# Editing a nanobody against an NlpC/P60 family protein

Target, an NlpC/P60 family protein from Enterobacterales: STSEQQETGKSISRAQLRTGDLVLFRAGSTGRHVGIYLGNNQFVHASTSSGLTISSMDEPYWKKRYNEARRVLSRS

Starting nanobody, numbered sequentially: EVQLVESGGGLVQPGRSLTLSCAASGFLSSDTIDGWYRQAPGKQRELVAAIGRKKPYYADSVKGRFTISRDNAKNSIYLQMNSLRPEDTALYYCAAIEDSTADEYWGQGTQVTVSS

Nothing here is measured; all structures and outcomes are computed predictions.

## Mutant 1

Problem: The binder's Ala50 grazes target Leu52, and its Tyr57 rests on target Leu38, Val44 and Ile54. What happens to binding with A50S+Y57F?

Solution: It likely goes down. The mutant cannot be placed reliably, so contacts offer no explanation.

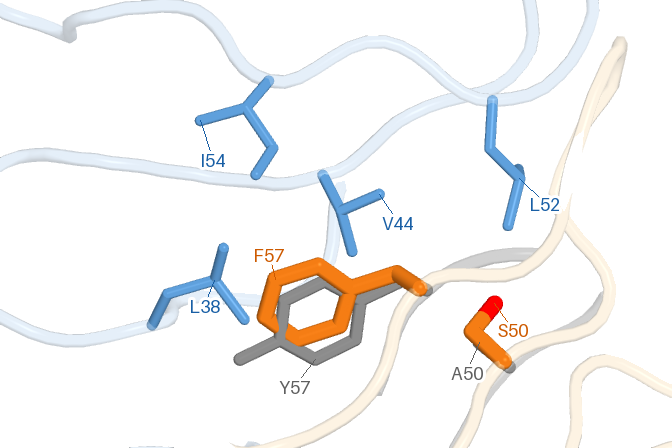
A50S+Y57F, overlaid on the baseline pose, by target Leu38, Val44 and Leu52 (old side chains gray, new orange, target blue). Dashes in these pictures mark polar contacts in a single prediction; the discussion ignores those that don't recur across predictions.

## Mutant 2

Problem: Binder Ile97 sits against target Leu22, Val34 and Ile36; binder Ser100 skims target Thr30 and Arg32. Does I97R+S100D improve recognition?

Solution: No, predicted recognition worsens, and no dependable pose emerges. Charged arginine may suit that nonpolar patch poorly.

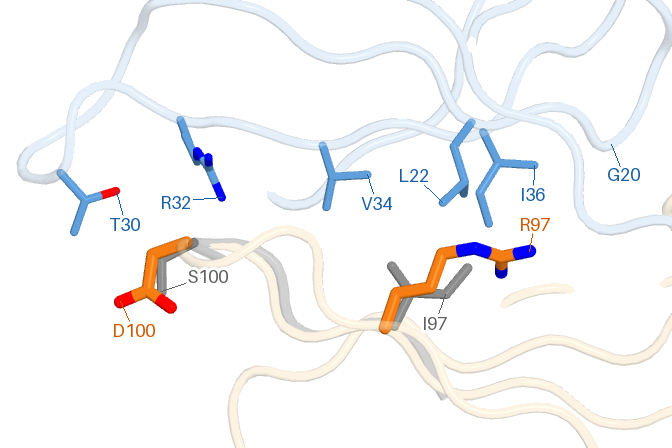
I97R+S100D by target Leu22, Thr30, Arg32, Val34 and Ile36.

## Mutant 3

Problem: Binder Tyr57 covers target Leu38, Val44 and Ile54; binder Thr101 makes a backbone hydrogen bond to target Arg32. Can Y57I+T101D out-bind the baseline?

Solution: No, it is predicted to fall short. Its placement is uncertain, and either edit could be responsible.

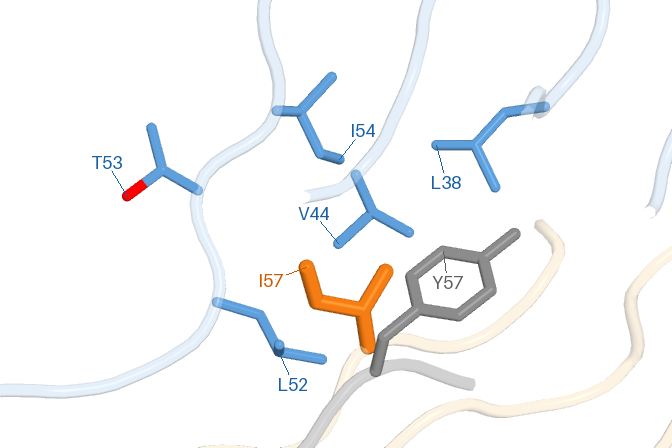
Y57I by target Leu38, Val44 and Ile54.

## Mutant 4

Problem: Binder Gly52 scarcely reaches target Leu52, and binder Ser100 brushes target Thr30 and Arg32. What happens to binding with G52F+S100H?

Solution: It likely goes up, and this becomes the baseline. Phe52 lies against target Ala46, Gly51 and Leu52, while His100 meets target Thr30 and adds a backbone hydrogen bond. The phenyl ring plausibly fills space that glycine leaves empty, though either edit may contribute.

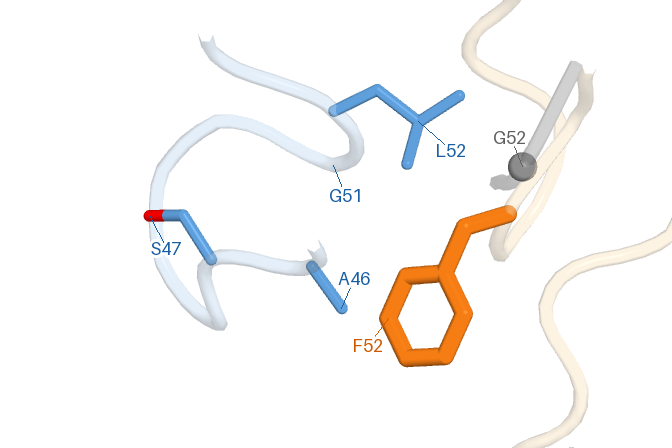
G52F by target Ala46, Gly51 and Leu52.

## Mutant 5

Problem: Binder Ile33 touches target Ala46; binder Asp99 grazes target Arg32, His33, Val34 and Ala46. Does I33V+D99S improve recognition?

Solution: No; predicted recognition is about the same, so the baseline stays. Val33 contacts target Ala46 and Leu52, and Ser99 hydrogen-bonds to target Val34, backbone to backbone. Binder Ile97 loses target Ile36, perhaps offsetting these gains.

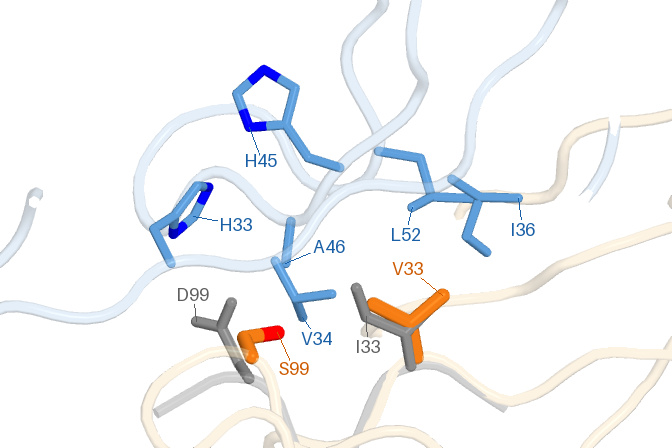
I33V+D99S by target Val34, Ala46 and Leu52.

## Mutant 6

Problem: Binder Arg53 has no stable contact, while binder Ala102 touches target Leu24 and Val34. Can R53N+A102W out-bind the baseline?

Solution: Yes, it is predicted to, and both edits are kept. Asn53 only brushes target Gly51. Trp102 spreads over target Leu24, Arg32 and Asn67, hydrogen-bonds to the target's His33 backbone, and makes a backbone hydrogen bond to target Arg70. Its broad ring, which carries a hydrogen-bond donor, may explain the gain, though this pair does not isolate it.

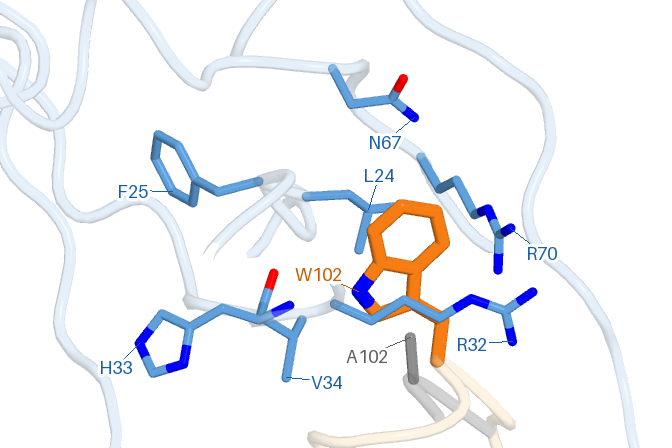
A102W by target Leu24, Arg32, His33 and Asn67.

## Mutant 7

Problem: Binder Ile33 contacts target His45, Ala46 and Leu52; binder Thr101 has its backbone bond to target Arg32. What happens to binding with I33M+T101D?

Solution: It likely goes down. Met33 trades target Ala46 for Ile36, and Asp101 hardly reaches Arg32 despite their opposite charges. The lost hydrogen bond may matter.

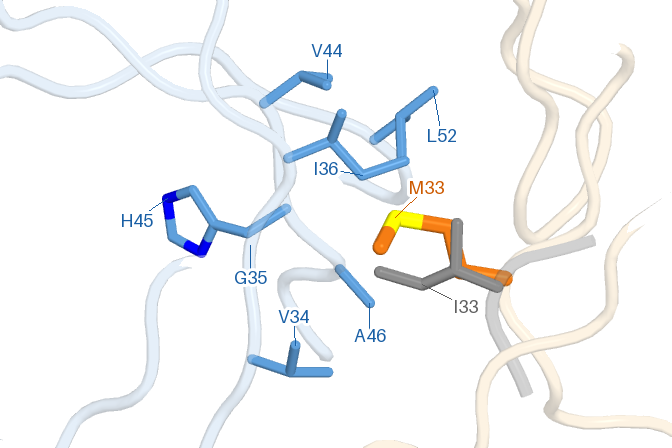
I33M by target Ile36, His45, Ala46 and Leu52.

## Mutant 8

Problem: Binder Ile97 contacts target Leu22 and Val34, and binder Thr101 bonds to target Arg32. Binder Ile51 and Tyr105 graze target Leu52 and Gln5, respectively. Does I51L+I97L+T101G+Y105F improve recognition?

Solution: No, predicted recognition worsens sharply. The binder shifts: Leu97 meets target Leu22 and Val72, the other edited residues have no lasting contact, and binder Ile33 loses its packing. Replacing branched Ile97 and Thr101 may reshape their loop, CDR3.

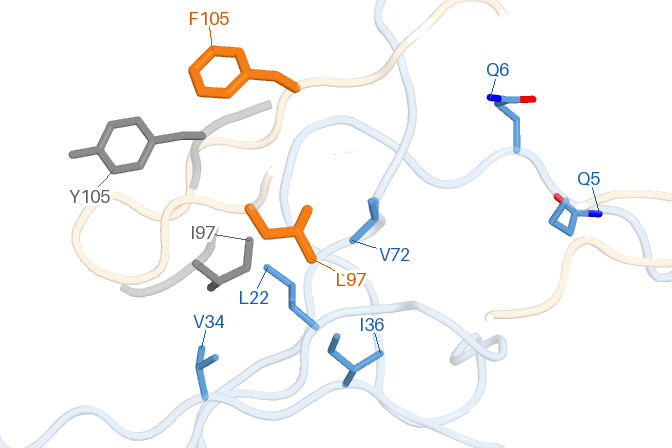
I97L+Y105F by target Gln5, Leu22, Val34 and Val72.

## Mutant 9

Problem: Binder Phe52 covers target Ala46, Gly51 and Leu52; binder His100 hydrogen-bonds to target Thr30. Can F52Y+H100D out-bind the baseline?

Solution: No, the prediction is roughly a tie, and neither edit is kept. Tyr52 retains the ring's contacts, and Asp100 touches Thr30 without the hydrogen bond, suggesting that bond is dispensable.

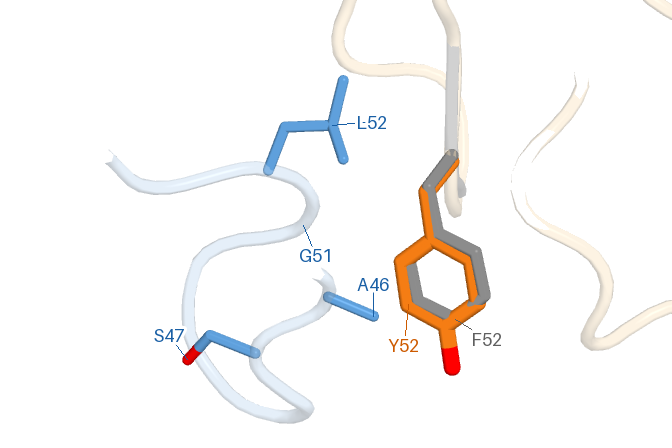
F52Y by target Ala46, Gly51 and Leu52.

## Mutant 10

Problem: Binder Asp34 and Lys54 lack stable contacts, while its Tyr57 touches target Leu38 and its His100 bonds to target Thr30. What happens to binding with D34L+K54G+Y57F+H100S?

Solution: It likely goes up, and all four edits enter the baseline. Phe57 reaches target Leu38 and Val44, Ser100 stays against Thr30, and Leu34 and Gly54 remain unengaged. Dropping tyrosine's hydroxyl may suit the nonpolar patch, but Y57F also appears in the poorer mutant 1, so its companions seem to matter.

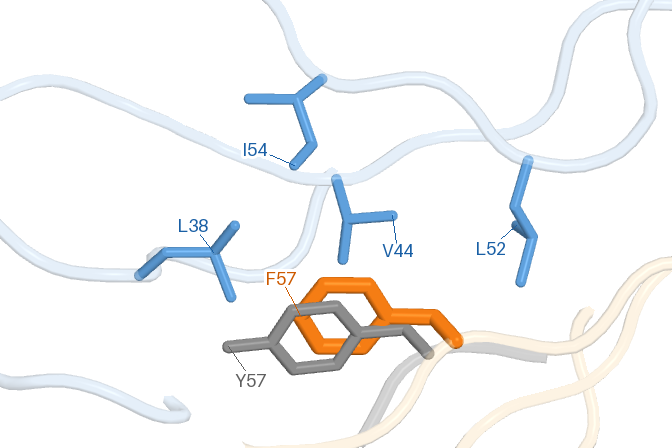
Y57F by target Leu38 and Val44.

## Mutant 11

Problem: Binder Glu104 forms a salt bridge with target Arg70, bonds to the target's Gly9 backbone and touches its Thr8 and Leu22. Binder Ile97 covers target Leu22, Val34 and Ile36, binder Thr101 bonds to target Arg32, and binder Asp103 has no regular partner. Does I97H+T101N+D103S+E104D improve recognition?

Solution: No, predicted recognition worsens. Asp104 keeps only Leu22, probably being too short for the salt bridge. His97 loses Val34, Asn101 merely grazes Arg32, and Ser103 stays unengaged.

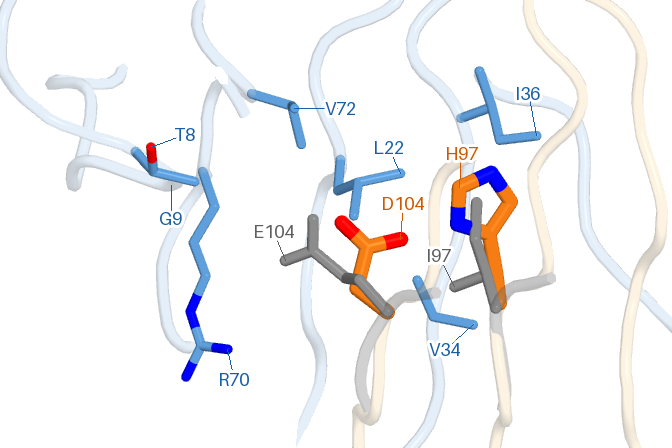
I97H+E104D by target Gly9, Leu22, Val34 and Arg70.

## Mutant 12

Problem: Binder Phe52 covers target Ala46, Gly51 and Leu52; binder Trp102 engages target Leu24, Arg32, His33, Asn67 and Arg70. Can F52Y+W102A out-bind the baseline?

Solution: No, it is expected to fall short. Tyr52 preserves the packing, but Ala102 keeps only Leu24 and the backbone bond to Arg70. Since mutant 9 tolerates Tyr52, losing tryptophan is the likelier cause.

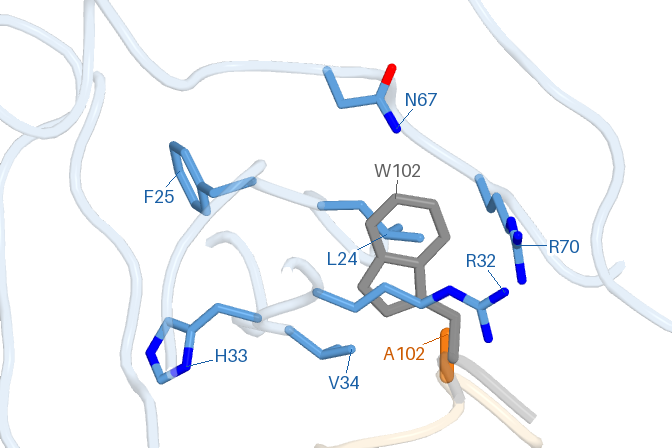
W102A by target Leu24, Arg32, His33 and Asn67.

## Mutant 13

Problem: Binder Phe52 rests on target Ala46, Gly51 and Leu52, while binder Tyr105 has no lasting contact. What happens to binding with F52L+Y105N?

Solution: It likely goes down. The new leucine keeps the same partners and Asn105 gains none, although binder Ile33 loses target Ala46. A ring may fill this site better, but the contacts leave the cause unclear.

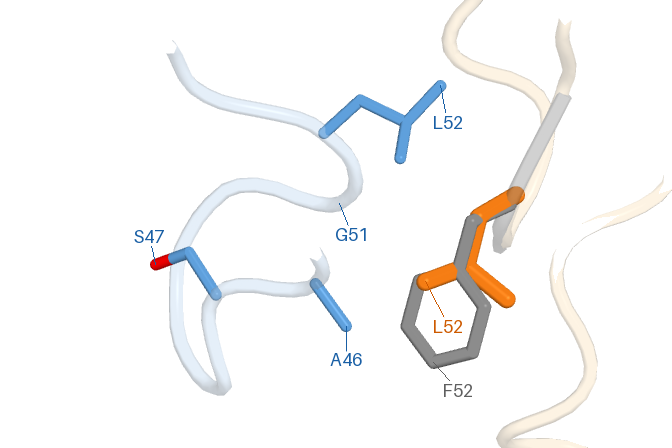
F52L by target Ala46, Gly51 and Leu52.

## Mutant 14

Problem: Binder Lys55 leans on target Gly51, and binder Ser100 on target Thr30. Does K55F+S100N improve recognition?

Solution: No, predicted recognition worsens greatly, leaving no trustworthy pose. Position 100 accepts several polar residues, so suspicion falls tentatively on the bulky, uncharged Phe55.

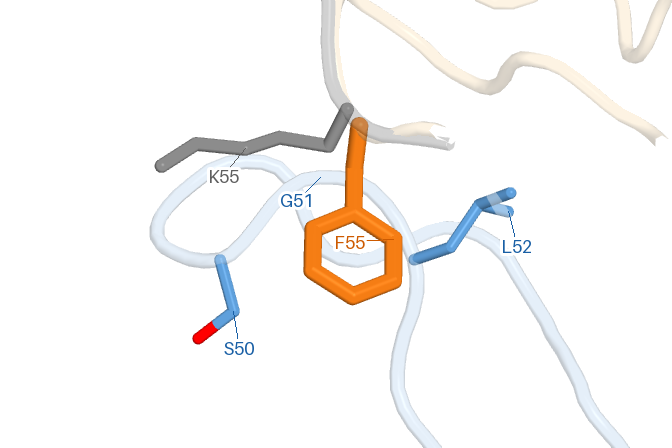
K55F, overlaid on the baseline pose, by target Ser50, Gly51 and Leu52.

## Mutant 15

Problem: Binder Thr101 has its backbone bond to target Arg32; binder Asp103 is unengaged. Can T101R+D103P out-bind the baseline?

Solution: No, it is predicted to fall far short. The binder moves, Arg101 only skims Arg32, and Pro103 finds no partner. Between them, Trp102 loses target Arg32, His33 and Asn67. Repulsion between the arginines or proline's rigid backbone may displace the loop.

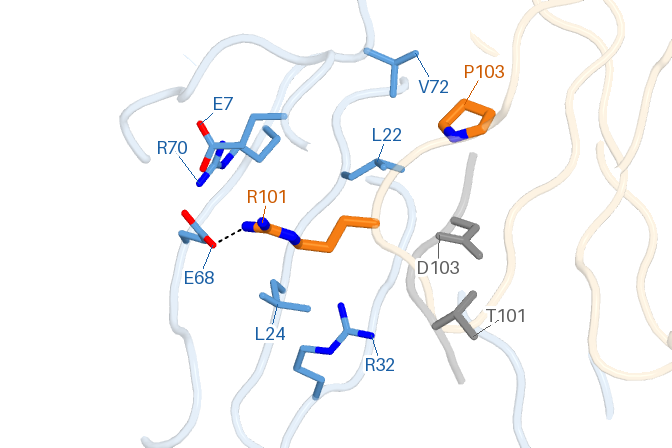
T101R+D103P, with the baseline overlaid on the new pose, by target Leu24, Arg32 and Arg70.

## Mutant 16

Problem: Binder Phe52 covers target Ala46, Gly51 and Leu52, and binder Trp102 fills the site around target Leu24. What happens to binding with F52N+W102L?

Solution: It likely goes down. Asn52 retains only target Leu52. Leu102 gains target Val34 but loses target Asn67 and the His33 hydrogen bond, which its side chain cannot donate. Both smaller residues probably cover less surface.

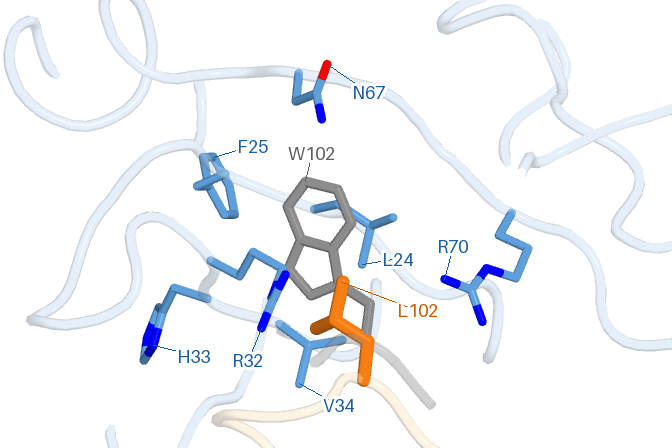
W102L by target Leu24, His33, Val34 and Asn67.

## Mutant 17

Problem: Binder Phe52 lies on target Ala46, Gly51 and Leu52; binder Trp102 spans target Leu24, Arg32 and Asn67. Does F52I+W102Y improve recognition?

Solution: No, predicted recognition is far worse. Ile52 exchanges target Gly51 for Val44 and His45, while binder Ile33 loses target Ala46 and Leu52. Tyr102 loses Asn67 and bonds to the backbone of target Phe25 instead of His33. Contacts remain extensive and do not readily explain so large a drop.

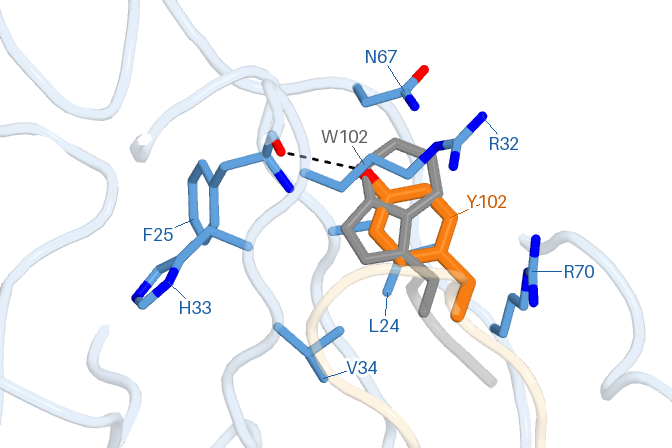
W102Y by target Phe25, Arg32, His33 and Asn67.

## The resulting design

Mutant 10 is the best overall, carrying D34L+G52F+R53N+K54G+Y57F+A102W, with position 100 back to serine. It is predicted to be far better than the start, with moderate confidence in its interface.

Final sequence: EVQLVESGGGLVQPGRSLTLSCAASGFLSSDTILGWYRQAPGKQRELVAAIFNGKPFYADSVKGRFTISRDNAKNSIYLQMNSLRPEDTALYYCAAIEDSTWDEYWGQGTQVTVSS

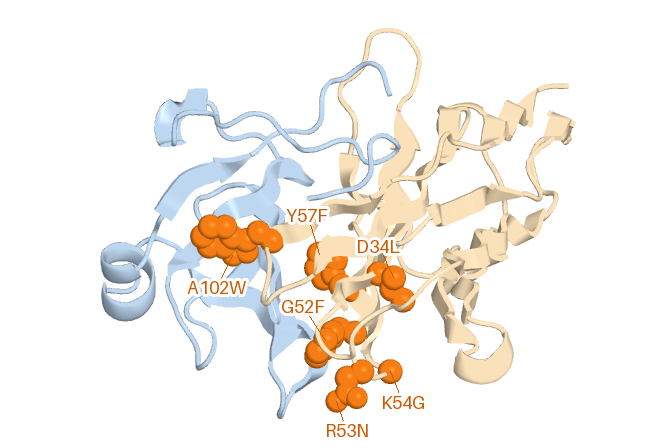
The final complex, with the target pale blue, the binder pale orange and changed side chains as orange spheres.

## What does this target want from a binder?

The predictions favor aromatic rings at three binder positions: tryptophan at 102, against target Leu24, Arg32 and Asn67; phenylalanine or tyrosine at 52, over target Ala46, Gly51 and Leu52; and, less certainly, phenylalanine at 57, on target Leu38 and Val44. They also favor keeping the binder's nonpolar Ile33 and Ile97, its Thr101 beside target Arg32, and its Glu104, long enough to reach target Arg70. Binder position 100 appears more permissive.

Poorer predictions accompany charged or polar residues at binder position 97, smaller side chains at 52, 102 or 104, phenylalanine at 55, proline at 103, and every tested replacement of Thr101. Because each mutant combines edits, these preferences remain inferences.